Scientist: The target is holo-[acyl-carrier-protein] synthase from Fretibacterium.

Target sequence: MIAGIGIDLCRVSRMQRAVGSLRFVERVFRAEEIAYAESKGNERARAASYASAFAAREAFCKASGVPLARVALASGFCLLRKGGVPEIKLSPEIEALFLPGLPRRLWVSLTHDGDYAAAVVVIERL

Starting binder: GVDPEEFSVLLKAMLKVMKLLVKHGVPVERVIEAFERSVDSDDSDSEEEKEIKKRVVKTLKKQAKKAKKS

Folding the sequences together gives this model.
């Protein structure tokens, strides 16, 4: 059963400008996300990677009902790329906020078109 | 009041997301609801950005209704 769906679209060009600030990057993204983005060979590809990670955060918050402020304060969200496949890693604290004690499956899908990076998060209740 | 070029780019991006979700078995109606919630809950958007997104979602709803007639 689908318990929640979240969608967010992040403008790559806006993110490209924002990630020019080291302070912004270090406040918003986890080290793993930064390492992945900085592995890209050009500025637009790096910005698209950051935009996808930002959109994934927003999509997760919309799908789960967890406020973005709690995710940022908890430091418990990371978009991983295992062999190019996106995966959301959550701290136990964040997992407890949206469905304590019940098994669930969290899906994330990323797509990119034009100047938009889009993220979709689906929460299934098992 | 909506920039036609920005509308077209956003519409194309949202259609790609819709196709992805439908491919994974998500009913079109639930995808539309998720887009609507996304527009309403994004506090960082300017009024112009919100208006463009609302217009794209409305267009997607019209296209979804026409597709069901065929």
């Amino acid at each position: 059963m689908i318990a929640g769906i979240g969608i967010d679209l992040c403008r790559v060009s806006r993110m490209q400008r924002a990630v020019g600030s080291l302070r912004f990057v270090e406040r918003v993204f986890r080290a793993e996300e930064i390492a992945y983005a900085e592995s890209k060979g050009n500025e637009r590809a790096r910005a698209a990677s950051y935009a996808s990670a930002f959109a994934a955060r927003e999509a997760f918050c919309k799908a789960s009902g967890v406020p973005l402020a709690r995710v940022a304060l908890a430091s418990g969200f990371c978009l991983l790329r295992k062999g190019g496949v996106p995966e959301i890693k959550l701290s136990p604290e964040i997992e407890a906020l949206f469905l304590p004690g019940l098994p669930r499956r969290l899906w994330v899908s990323l797509t990119h078109d034009g100047d938009y990076a889009a993220a979709v998060v689906v929460i299934e209740r098992l | 009041g909506v920039d036609p070029e920005e509308f077209s780019v956003l519409l194309k991006a949202m259609l790609k997301v819709m196709k992805l979700l439908v491919k994974h078995g998500v009913p079109v109606e639930r995808v539309i609801e998720a887009f609507e919630r996304s527009v309403d809950s994004d506090d960082s958007d300017s009024e112009e950005e919100k208006e463009i997104k609302k217009r794209v979602v409305k267009t997607l709803k019209k296209q979804a209704k026409k597709a069901k007639k065929s």

Nothing here has been made or measured; all structures and binding effects are predictions.

Binder Glu49, in helix 3, forms a salt bridge with target Arg14. Does E49D strengthen predicted binding?

Colleague: No, it roughly matches the starting design, which remains the current lead. The shorter Asp49 pairs with target Arg11 instead, apparently trading one salt bridge for another.

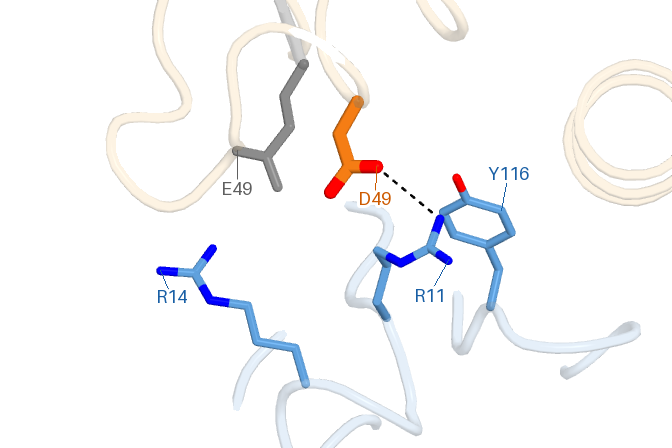
E49D near target Arg11, Arg14 and Tyr116, with the old side chain gray, the new one orange and target residues blue. Dashes in these pictures mark polar contacts in a single prediction; the discussion ignores those that don't recur across predictions.

Scientist: Binder Met14 rests against target Leu9, and binder Phe35 against target Ile7. Is the M14R+F35W variant predicted to bind more weakly or more strongly?

Colleague: Much more weakly, most likely, and the model cannot place it reliably. Charge or extra bulk may disrupt this hydrophobic patch, but neither mutation can be blamed individually.

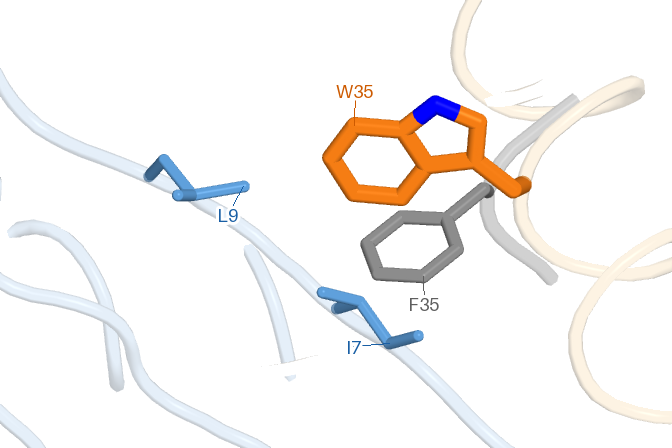
F35W laid onto the earlier pose, beside target Ile7 and Leu9.

Scientist: Binder Leu10 lies against target Tyr116, near Met14's contact with target Leu9. Should L10M+M14Y be avoided?

Colleague: Not necessarily; it's predicted to be neutral, so the lead stays. Met10 and Tyr14 keep the same partners, suggesting some latitude among uncharged, largely hydrophobic side chains.

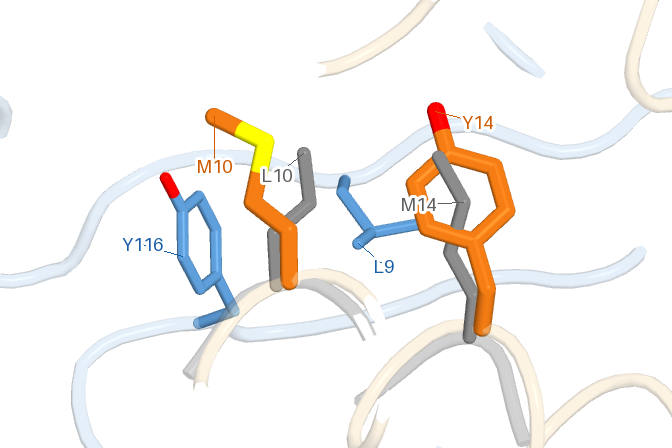
L10M+M14Y with target Leu9 and Tyr116.

Scientist: Binder Leu20, in helix 1, touches target Ser109. Does L20H bring stronger modelled binding?

Colleague: No, predicted binding is about level with the lead. His20 hydrogen-bonds to Ser109 and meets target Trp107, while binder Asp42 is no longer close to the like-charged target Glu58. The contacts don't explain why this brings no gain.

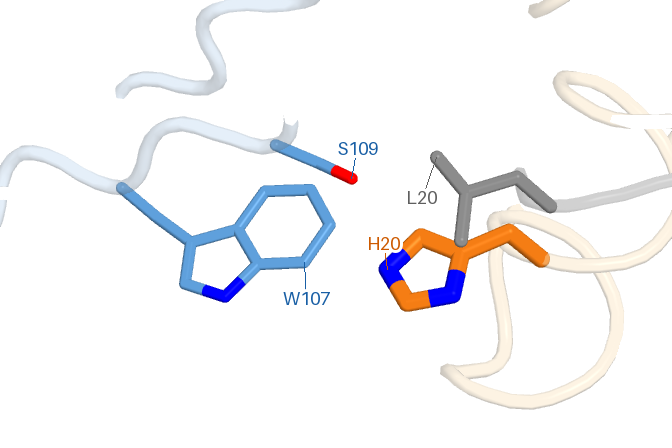
L20H with target Trp107 and Ser109.

Scientist: Binder Val31, in helix 2, only grazes target Ile7. Would V31I weaken computed binding or strengthen it?

Colleague: Probably neither, and the lead is unchanged. Ile31 still hardly reaches Ile7. Elsewhere, binder Phe35, Ser44 and Glu49 gain contacts while Val9, Met14 and Lys16 lose some, perhaps cancelling out.

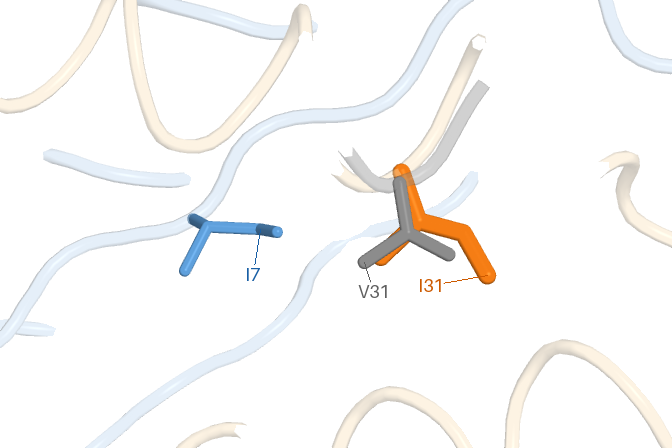
V31I beside target Ile7.

Scientist: Back to binder Glu49 and its salt bridge with target Arg14. Should E49W be avoided?

Colleague: Yes, predicted binding drops sharply, with no dependable bound structure. Since aspartate was tolerated, this arginine-rich spot probably suits an acid much better than a bulky neutral ring.

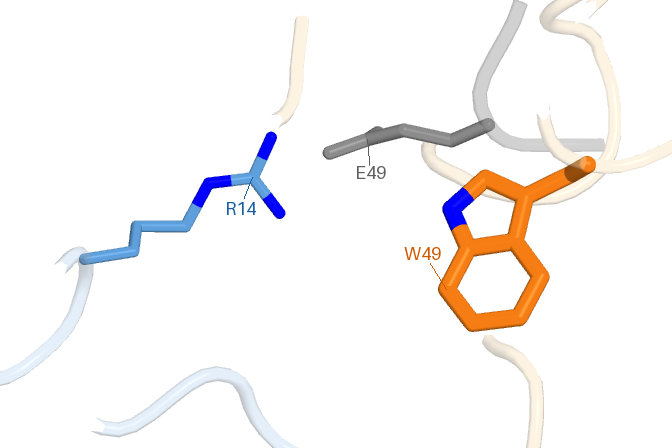
E49W laid onto the earlier pose, near target Arg14.

Scientist: Binder Ser38, in helix 2, hydrogen-bonds to target Lys62 and the backbone of target Ile7. Does S38D improve modelled binding?

Colleague: No, the prediction is about the same, so we keep serine. Asp38 forms a salt bridge with Lys62, but losing the backbone bond and sitting near the negative target Asp8 may offset that.

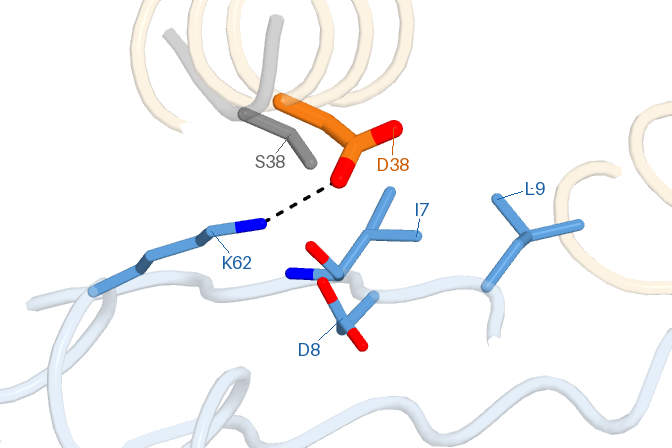
S38D among target Ile7, Asp8, Leu9 and Lys62.

Scientist: Binder Lys12, in helix 1, leans against target Asp113. Would the K12E variant be expected to bind more weakly or more strongly?

Colleague: More weakly, most likely, and its placement becomes uncertain. Glutamate would put negative charge beside Asp113, so repulsion is a plausible cause.

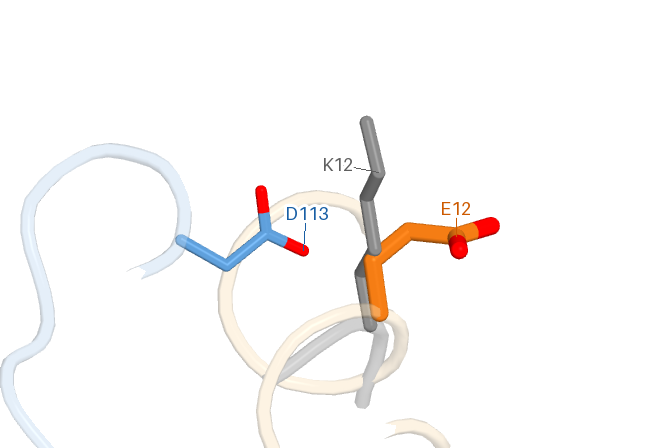
K12E near target Asp113.

Scientist: Binder Val9, also in helix 1, contacts target Tyr116. Should V9S be avoided?

Colleague: No, it boosts predicted binding and becomes the current lead. Ser9 hydrogen-bonds to the backbone of target Asp113 and Asp115, so a small hydroxyl seems to suit this turn. Binder Lys16 also gains a salt bridge with Asp113, binder Val26 reaches target Ile5, and binder Lys53 bonds to the backbone of target Leu9.

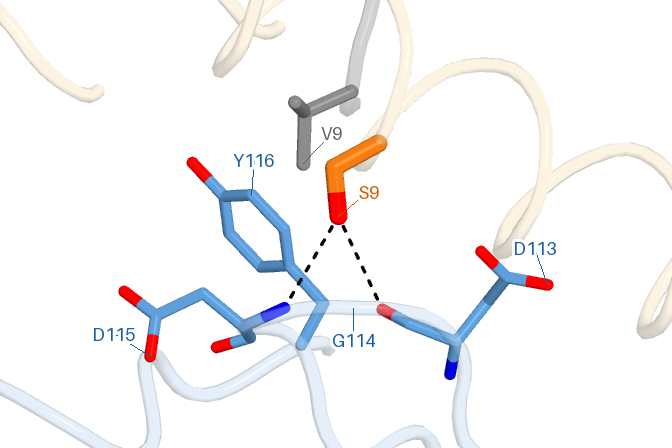
V9S beside target Asp113, Gly114, Asp115 and Tyr116.

Scientist: Besides that salt bridge, binder Lys16 hydrogen-bonds to the backbone of target His112. Does K16H strengthen predicted binding?

Colleague: No, modelled binding weakens, so lysine stays. His16 touches target Thr111 but makes neither polar link, probably because it is shorter and mostly uncharged. Binder Ser9 also loses its bond to target Asp113, and binder Val17 its contact with target Ile7.

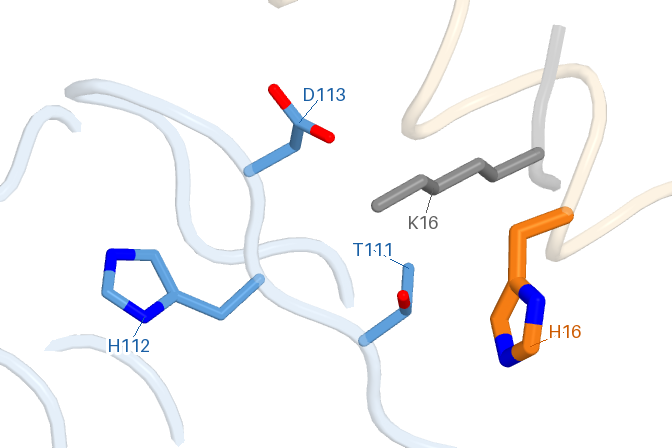
K16H with target Thr111, His112 and Asp113.

Scientist: Binder Lys12 still lies against target Asp113. Would K12R make computed binding weaker or stronger?

Colleague: Stronger, most likely, and this variant becomes the lead. Arg12 keeps the contact and adds a salt bridge, its broad guanidinium group perhaps reaching the carboxylate more easily. Together with K12E, this suggests a preference for positive charge.

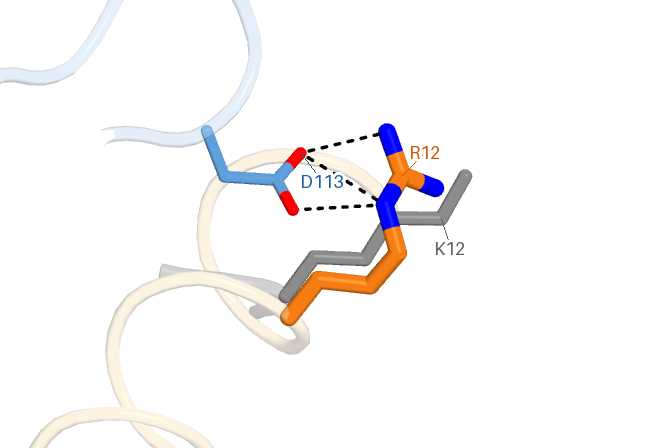
K12R with target Asp113.

Scientist: Binder Ala13, in helix 1, lightly brushes target Leu9, Thr111, Asp113 and Tyr116. Should A13E be avoided?

Colleague: Yes, computed binding falls steeply, and no trustworthy complex emerges. Glutamate would probably bury a negative charge in a partly hydrophobic hollow, right beside Asp113.

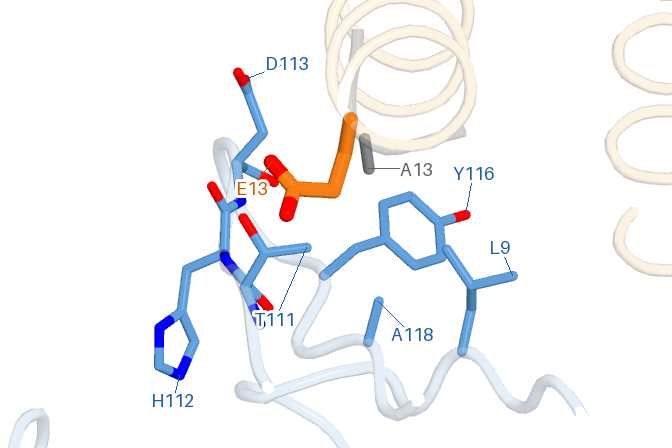
A13E laid onto the earlier pose, among target Leu9, Thr111, His112, Asp113, Tyr116 and Ala118.

Scientist: Binder Met14 sits against target Leu9. Is M14K expected to bring stronger binding?

Colleague: No, predicted binding weakens greatly, and the binder's position is again unresolved. Tyrosine was tolerated alongside L10M, whereas both variants with a positive residue here fared badly. Charge next to Leu9 is the likely problem.

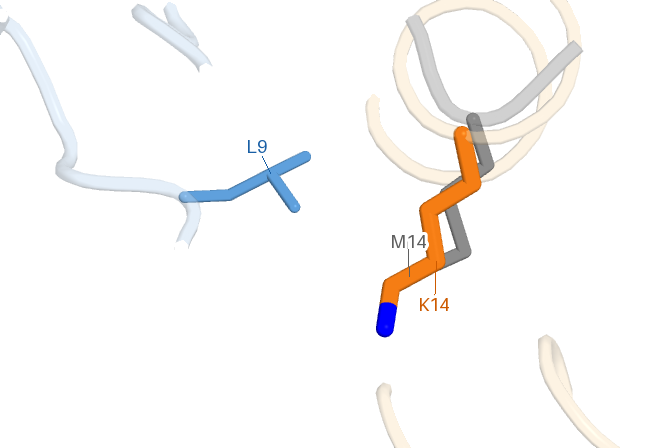
M14K near target Leu9.

Scientist: In the current lead, binder Leu10 touches target Leu9 and Tyr116, and binder Val17 touches target Ile7 and Val120. Is L10I+V17I predicted to bind more weakly or more strongly?

Colleague: More strongly, most likely, and both mutations are carried forward. Ile10 keeps its partners, while Ile17 also reaches target Thr111. Binder Ser9 now bonds to the side chain of target Asp113 instead of its backbone, though binder Glu6 nears the like-charged target Asp115. A snugger fit against the target's strands may explain the gain, but the mutations' shares can't be separated.

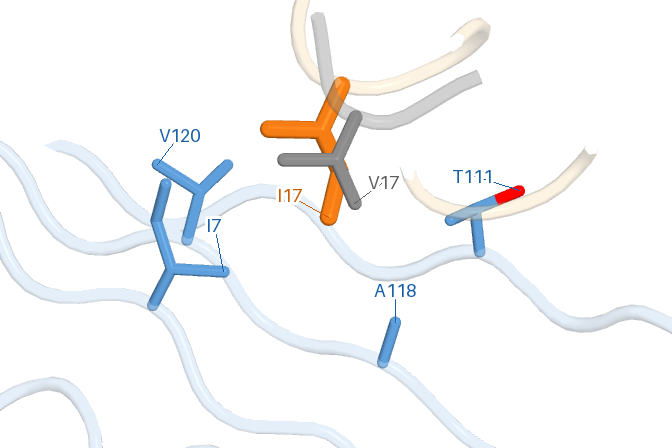
V17I among target Ile7, Thr111, Ala118 and Val120.

Scientist: Binder Ala13 skims target Leu9, Thr111 and Asp113. Binder Arg37, in helix 2, hydrogen-bonds to the backbone of target Ile5, and binder Ser44, in a loop, just reaches target Arg14. Should A13I+R37Y+S44E be avoided?

Colleague: No, predicted binding improves, and the variant becomes the lead. Ile13 nestles among target Leu9, His112, Asp113 and Tyr116, Tyr37 lies against target Lys62, and Glu44 remains marginal. Binder Leu20 and Leu21 gain contact with target Trp107, although binder Lys16 loses its polar links and Met14 leaves target Leu9. Filling the hollow with an uncharged side chain plausibly helps, but no single mutation can take the credit.

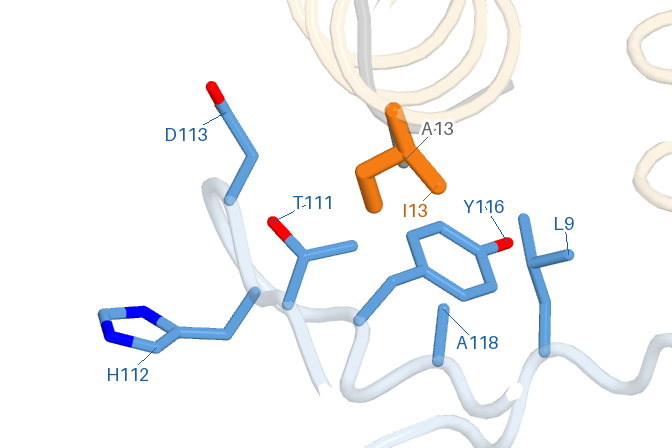
A13I among target Leu9, Thr111, His112, Asp113, Tyr116 and Ala118.

Scientist: Binder Ala34, in helix 2, fits against target Ile5 and Ile7. Does A34P strengthen modelled binding?

Colleague: No, it is predicted to be far weaker, with no reliable binding arrangement. Proline lacks the backbone hydrogen a helix needs and probably distorts helix 2 where it meets the target.

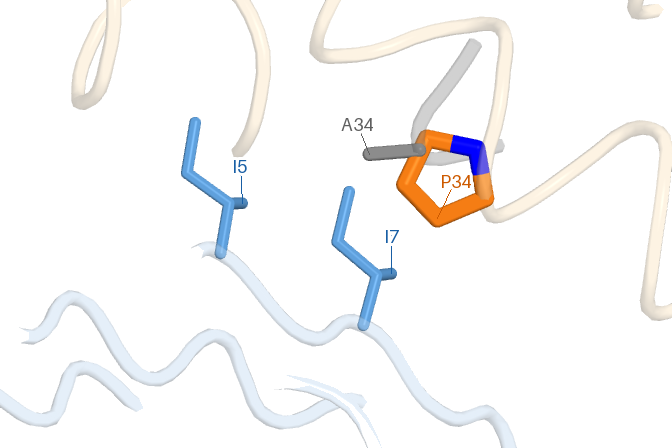
A34P laid onto the earlier pose, beside target Ile5 and Ile7.

Scientist: Which design comes out best overall?

Colleague: The current lead, carrying V9S+L10I+K12R+A13I+V17I+R37Y+S44E. It is predicted to bind far better than the starting design, and its interface is modelled with confidence.

Final binder: GVDPEEFSSILRIMLKIMKLLVKHGVPVERVIEAFEYSVDSDDEDSEEEKEIKKRVVKTLKKQAKKAKKS

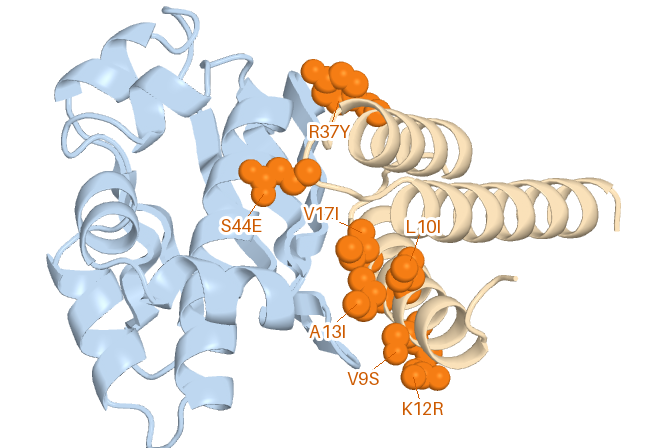
The whole final complex, with the target pale blue, the binder pale orange and side chains that differ from the start as orange spheres.

Scientist: What does this target want from a binder?

Colleague: The predictions favor a hydrophobic face against its strands. Binder Ile10, Ile13 and Ile17 cover target Leu9, Tyr116, Ile7 and Val120, though those isoleucines were only assessed in combinations. Binder Leu20, Leu21 and His24 meet target Trp107, while binder Val26, Arg30, Ala34 and Phe35 line target Ile2, Ile5 and Ile7.

Around that face, they favor matched polar groups. The clearest single gains come from binder Ser9, a small hydrogen-bonding residue, and Arg12, a long positive one, both at target Asp113. Lysine is preferred to histidine at binder position 16, although its polar links are absent from the final model. Acids at binder positions 6 and 49 pair with target Arg11, the latter also with Arg14, while binder Tyr37 and Ser38 engage target Lys62.

The predictions argue against negative charge at binder positions 12 and 13, positive charge at 14, tryptophan at 49 and proline at 34.